# Mutations in a nanobody against an alpha-D-phosphohexomutase domain protein

The target is an alpha-D-phosphohexomutase C-terminal domain-containing protein from Eubacteriales.

Target sequence: MTEVILEKKQPLSKLAEPVHIYPQVLENIRVKDKRAAREDADAQNAICQVEQKLGKEGRILVRESGTEPVMRVMVETVDPAICREYVDQVISIIIAKGHPEVL

Starting nanobody, numbered sequentially along the chain: QVQLQESGGGLVAAGGSLRLSCAASGNISSIFLMGWYRQAPGKERELVASIFSRGFTHYADSVKGRFTISRDNAKNTVYLAMASLKPEDTAVYYCAAVMLGRDYDYPDYYYYYAYWGQGTQVTVSS

Computed backbone of the complex, before any changes:
């Protein structure tokens, strides 16, 4: 009898428990001022509305990069098309408000 | 290259209505977002309304309930229906088409550039 069985000492119920893998969409936006973009009231309202629409079936994460002038927008939910739609809704507000770096 | 042609501005009495049009031509397949912006004398240009390519719209608080942005995809034309106009709405109105591209060297990043119309004057008399 080898120790391989003992090294897998998870309860049988834990081994049978499904892992929830939701699709996600992540987009990065180069911005002139990442704090101004993060603090924009219209952008925050758009994020809040997406959170409400997602409910318990997903999440939105909007983070500024620590070292680059970049905002990251991620939506994770059951349907990749919904992920894309919600990411693009938030991004469209950030763009319309003039936050992107213009080259 | 995208060209934008605005029309529909003019002089109107307070409480009146106008409809602005912005026709896009040229290489329009990459337009992500179209919007109306305005600039009153002595003020910075501000967003009035935007429409993203999937029909999602956004309005400045000052115009909500009075203005409606819409898009005719067959004509590549965006409209701004302005109702209940106030003297404070007096400005040059600009159409913008915002292009979305991906950086060739950094494909996970968006970059943006805009084409602007020449502007159309809207004057609301009291």
């Amino acid at each position: 009898m080898t120790e391989v069985i003992l090294e897998k000492k998870q309860p049988l119920s834990k081994l049978a428990e499904p892992v929830h893998i939701y699709p996600q969409v992540l987009e990065n936006i180069r911005v002139k001022d990442k704090r101004a973009a993060r603090e924009d009231a219209d952008a925050q309202n758009a994020i809040c509305q997406v959170e409400q629409k997602l409910g318990k079936e997903g999440r939105i994460l909007v983070r500024e990069s620590g070292t680059e002038p970049v905002m990251r927008v991620m939506v994770e939910t059951v349907d990749p098309a919904i992920c894309r739609e919600y990411v693009d809704q938030v991004i469209s507000i950030i763009i319309a408000k003039g936050h992107p770096e213009v080259l | 290259q995208v060209q934008l042609q605005e029309s529909g501005g003019g002089l109107v009495a307070a409480g009146g209505s106008l409809r602005l049009s912005c026709a896009a031509s040229g290489n329009i397949s990459s337009i992500f977002l179209m919007g109306w912006y305005r600039q009153a004398p002595g003020k910075e240009r501000e967003l009035v309304a935007s429409i993203f390519s999937r029909g999602f719209t956004h309005y400045a608080d000052s115009v909500k309930g009075r203005f409606t942005i819409s898009r005719d995809n067959a004509k590549n034309t965006v409209y701004l229906a302005m109702a209940s106009l106030k003297p404070e709405d007096t400005a040059v109105y600009y159409c913008a088409a915002v292009m979305l591209g991906r950086d060739y060297d950094y494909p996970d990043y968006y970059y943006y550039y805009a084409y602007w119309g020449q502007g159309t004057q809207v004057t609301v008399s009291s």

All structures and effects described here come from computed predictions of the interface, not from measurements.

1. F56L+Y110D makes the modelled interaction much weaker than that of the starting design, our first reference. In the reference, CDR2's F56 lies against target Q89 and I93, while CDR3's Y110 hydrogen-bonds to target E27 and pairs backbones with N28. The mutant cannot be placed reliably, so its contacts offer no explanation.

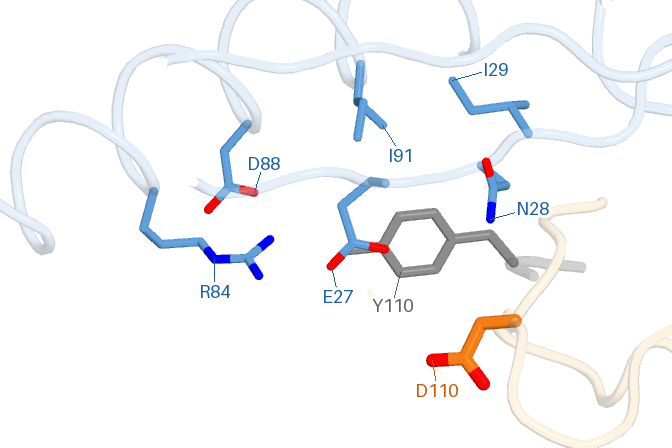
Y110D near target E27, N28 and I29, with the old side chain gray, the new one orange and target residues blue. Only one of the repeated predictions is pictured each time, with dashes for its possible hydrogen bonds; the description keeps to bonds found in a majority of the models.

2. With F32Y+Y112S, predicted affinity decreases sharply. Binder F32 normally covers target I91, S92 and I95, and binder Y112 meets I29, I95 and P100. No dependable binding mode emerges for the mutant. Both mutations add polarity at a largely hydrophobic surface, and either could be responsible.

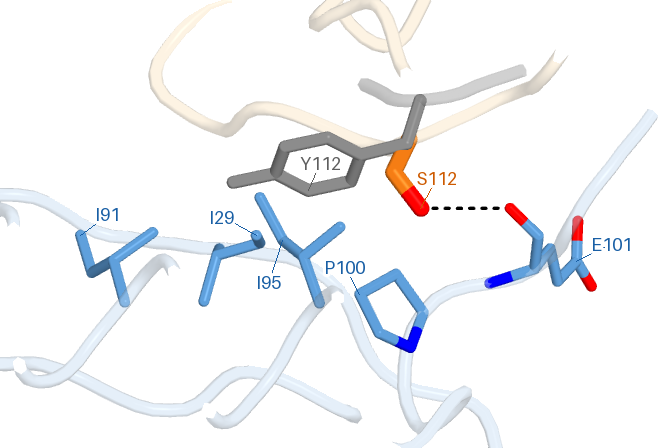
Y112S beside target I29, I95 and P100.

3. D108G strengthens the modelled interaction and becomes the reference. This CDR3 position keeps its backbone hydrogen bond to target N28, although binder Y110 loses its own and binder Y112 leaves target P100. The contacts do not explain the gain; removing a charge near target E27 or freeing the loop backbone may help.

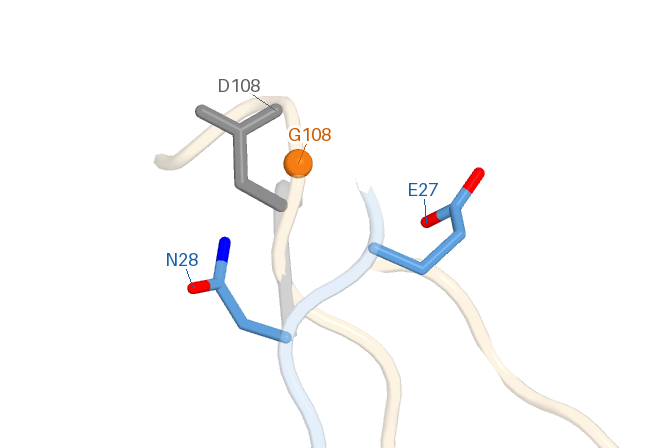
D108G with target E27 and N28.

4. F52D+F56L greatly decreases predicted affinity. Binder F52 spans target D88, Q89 and S92, whereas the aspartate holds only S92, adding a hydrogen bond. Binder L56 keeps target Q89 but misses I93. Binder R54 gains a salt bridge to target D88, but reduced packing and a new carboxylate near that same acid may outweigh it.

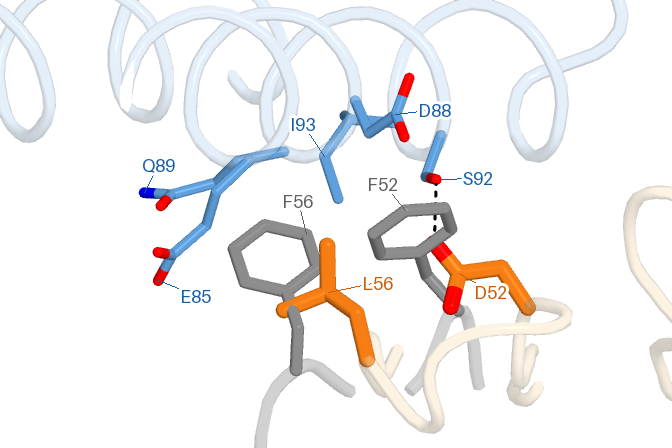
F52D+F56L along target D88, Q89, S92 and I93.

5. For S50D+G108Q, the modelled interaction gets much weaker. In the reference, binder S50 only grazes target A96, and G108 bonds through its backbone to target N28. The mutant's placement is uncertain, so a buried charge at 50 and lost flexibility at 108 remain guesses.

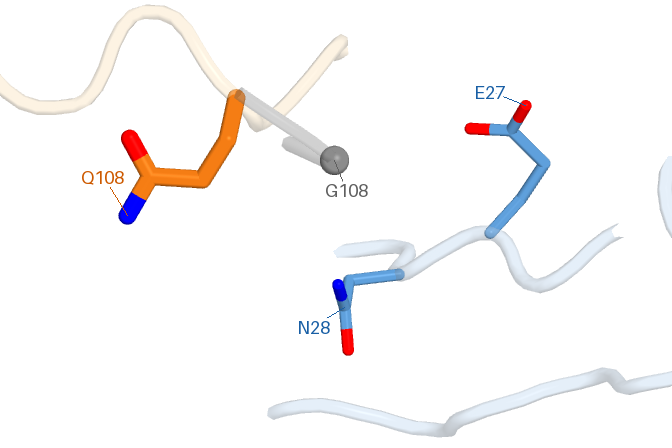
G108Q overlaid on the reference pose, beside target E27 and N28.

6. F32Y+S53D lowers predicted affinity by a wide margin. Binder Y32 keeps the packing on target I91, S92 and I95 and now hydrogen-bonds to D88. Binder S53 had brushed target E85, but the aspartate finds no stable partner and may be repelled. Binder L33, F52 and Y112 also lose some packing, which the new bond apparently cannot offset.

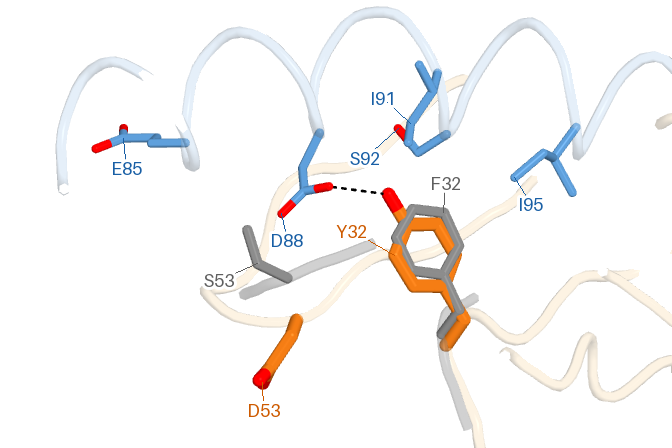
F32Y+S53D with target E85, D88, I91, S92 and I95.

7. With F52N+Y109W, predicted affinity increases, and both mutations enter the reference. Binder N52 hydrogen-bonds to target S92, as aspartate did, but carries no charge, and nearby R54 now rests against target R84 and D88. Binder W109 retains the packing on target N28 and V70 without tyrosine's bond to E68. Neither mutation is tested alone, so the credit cannot be assigned.

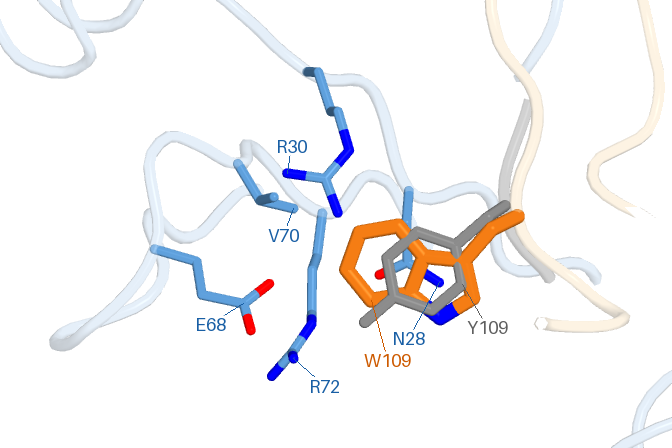
Y109W among target N28, R30, E68 and V70.

8. F56R+A114F weakens the modelled interaction greatly. Binder position 56 trades its packing on target Q89 and I93 for a salt bridge to E85, which brings it near the positive K53. Binder position 114 moves from target V102 to I95. CDR3 gains contacts with target R30 and L103, yet losing the ring at 56, or adding bulk at 114, seems to cost more.

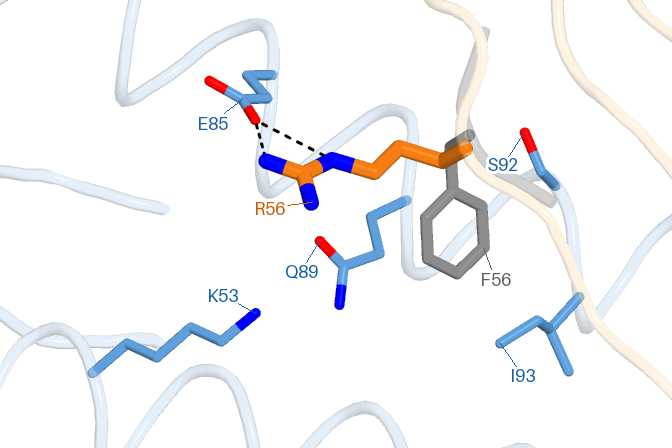
F56R with target K53, E85, Q89 and I93.

9. F32W alone decreases predicted affinity. Tryptophan touches the same target residues as phenylalanine, namely D88, I91, S92 and I95, while binder A114 loses target V102. The larger ring may alter how the nanobody sits on this helix.

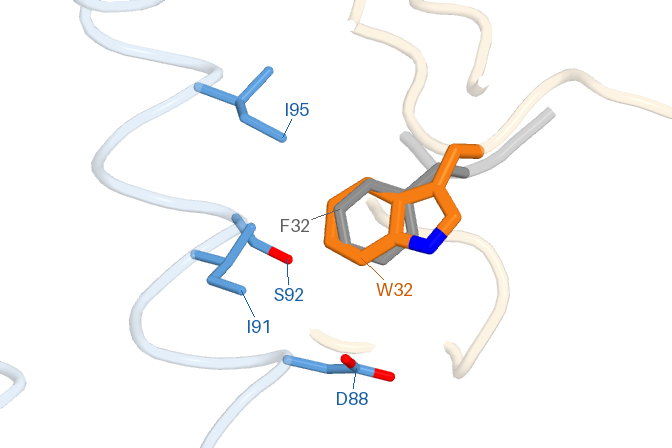
F32W against target D88, I91, S92 and I95.

10. W109R leaves predicted affinity about the same, and the reference stands. Arginine gives up the packing on target N28 and V70 and lies near the like-charged R30. Elsewhere, binder Y111 gains target L103 as A114 loses target V102. Tolerance of so drastic a swap suggests that the tryptophan is dispensable here.

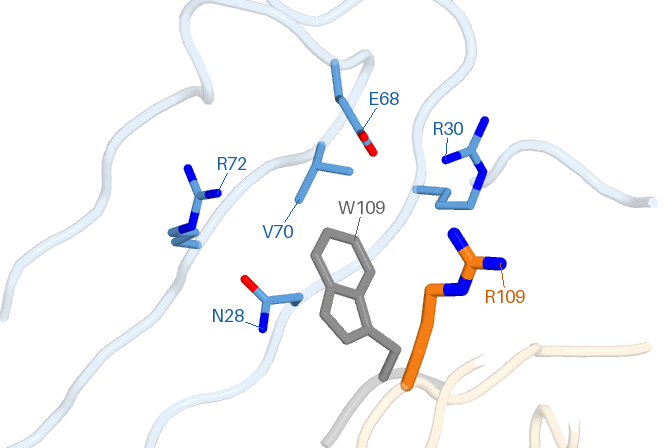
W109R near target N28, R30 and V70.

11. After R54N+W109I, the modelled interaction is essentially unchanged, and neither mutation is kept. Binder N54 loses arginine's packing and its salt bridge to target D88, but also escapes the like charge of target R84, so the effects may cancel. Binder I109 keeps target V70 and exchanges N28 for R30.

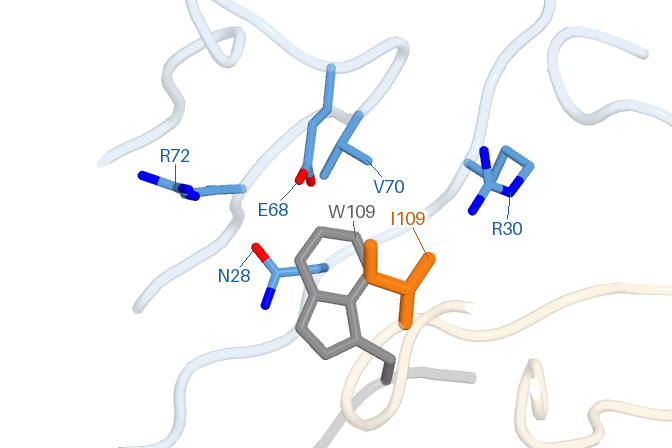
W109I beside target N28, R30 and V70.

12. F32R+H58S brings a large decrease in predicted affinity. Binder R32 abandons the hydrophobic patch for salt bridges to target E27 and D88, close to the positive R84. Where binder H58 leaned on target D42 and I93, serine scarcely reaches I93. The nanobody shifts, suggesting that ion pairs cannot replace this packing.

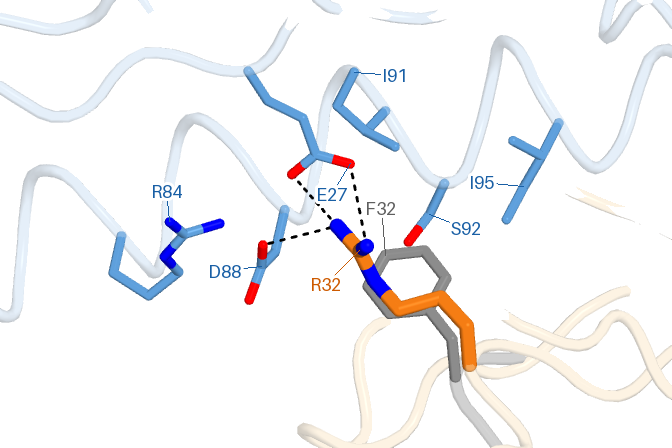
F32R with target E27, R84, D88, I91 and I95.

13. The F56L+Y110H mutant has a weaker modelled interaction. Leucine again reaches target Q89 but not I93, while histidine replaces tyrosine's packing on target E27 with a hydrogen bond. The missing I93 contact is a plausible cause, although the pair does not isolate it.

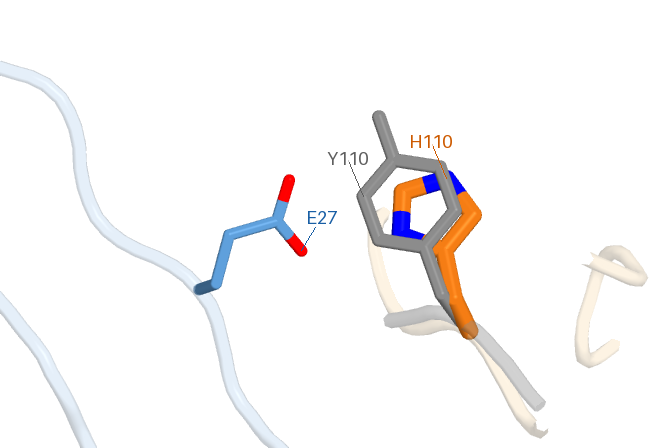
Y110H next to target E27.

14. F56I+G108A makes the modelled interaction far weaker. Like leucine, isoleucine holds target Q89 and loses I93. Binder A108 makes a backbone hydrogen bond to target N28, which glycine only skims in the current reference, but binder F32 loses target D88 and L33 slips from target I95 to S92. Lost aromatic surface and a stiffer loop could both contribute.

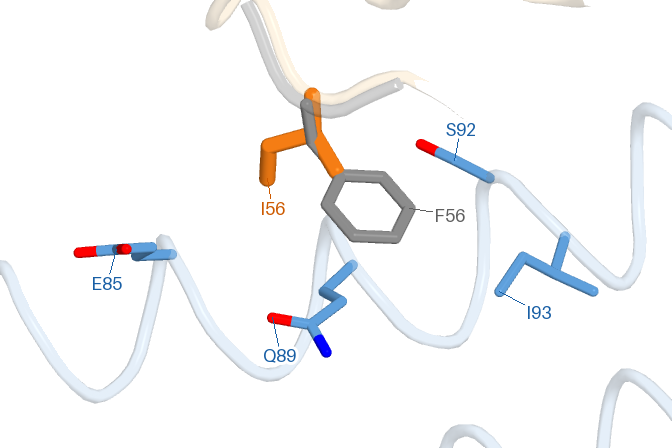
F56I facing target Q89, S92 and I93.

15. With V98M+W109Q, predicted affinity holds roughly level, so the reference stays. Methionine sits on target I95 as valine did. Glutamine retains target N28 and V70 and hydrogen-bonds to R30 and E68, while binder D103 and Y110 also engage R30. These extra polar contacts bring no net benefit, perhaps because they compete with water.

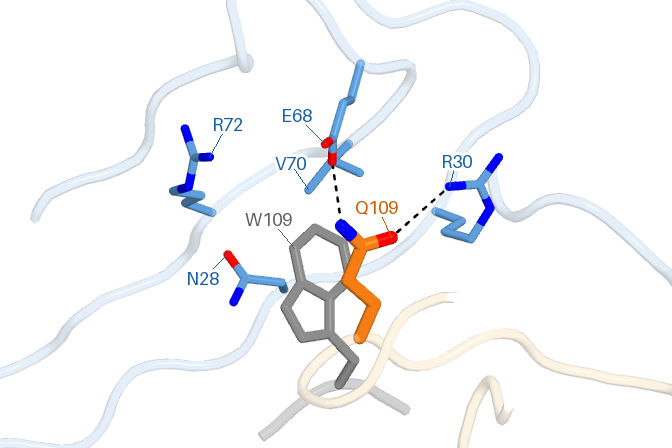
W109Q among target N28, R30, E68 and V70.

16. W109T makes little difference to the modelled interaction and is not retained. Threonine touches target R30 in place of N28 and V70. Binder Y111 and Y113 pick up target L103, and binder A114 loses V102. The loop appears able to rearrange around quite different residues at 109.

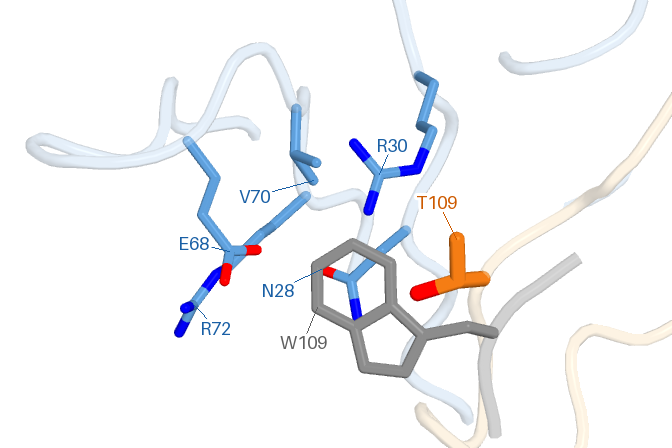
W109T with target N28, R30 and V70.

17. Y110Q+Y112E increases predicted affinity, and both mutations are kept. Binder Q110 leaves target E27 and only lightly meets N28 and R30, while binder W109 moves from target N28 and V70 onto E27. Binder E112 retains target I29 and V102, lies against R30 and hydrogen-bonds to its backbone. It gives up target I95, which binder L100 now covers. Glutamate plausibly suits the neighbourhood of R30, but the gain belongs to the pair.

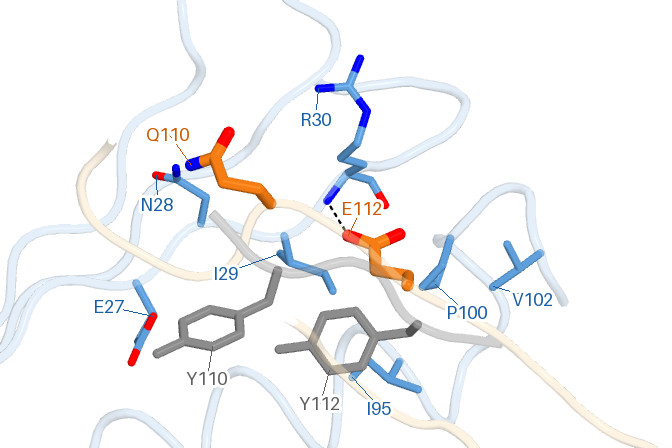
Y110Q+Y112E with target E27, N28, I29, R30, I95 and V102.

The best design carries F52N+D108G+Y109W+Y110Q+Y112E, with a confidently modelled interface and much higher predicted affinity than the start.

Final sequence: QVQLQESGGGLVAAGGSLRLSCAASGNISSIFLMGWYRQAPGKERELVASINSRGFTHYADSVKGRFTISRDNAKNTVYLAMASLKPEDTAVYYCAAVMLGRDYDYPGWQYEYAYWGQGTQVTVSS

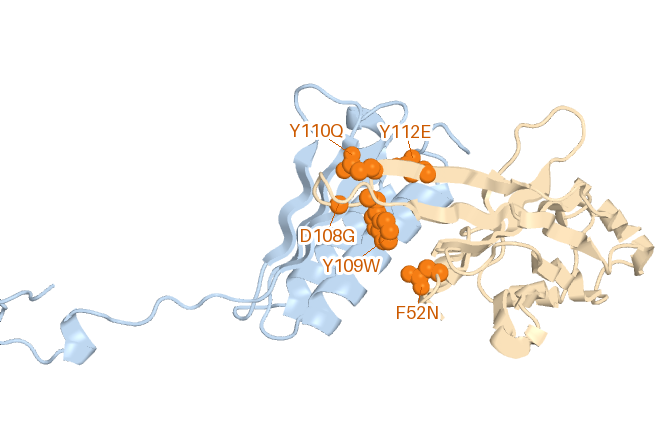
The whole final complex, with the target pale blue, the binder pale orange and side chains that differ from the start as orange spheres.

The predictions favor a binder that covers the target helix from D88 to A96 with well-fitted, mostly nonpolar side chains. Binder F32 lies over target I91 and I95, and F56 over target Q89 and I93, supported by binder L33, L47, H58 and V98. Phenylalanine is preferred at both 32 and 56: every mutant replacing either has lower predicted affinity, although only F32W is tested alone. At binder 52, a neutral hydrogen-bonding partner for target S92 fits well.

Along the target strand from E27 to R30, the predictions favor glycine at binder 108 and the combination of glutamine at 110 with glutamate at 112. Binder 109 accepts aromatic, aliphatic, polar and positive side chains, at least while 110 and 112 are tyrosines. The models argue against enlarging binder 32 and, less directly, against losing contact with target I93, adding acids near target E85 and D88, or trading helix packing for salt bridges.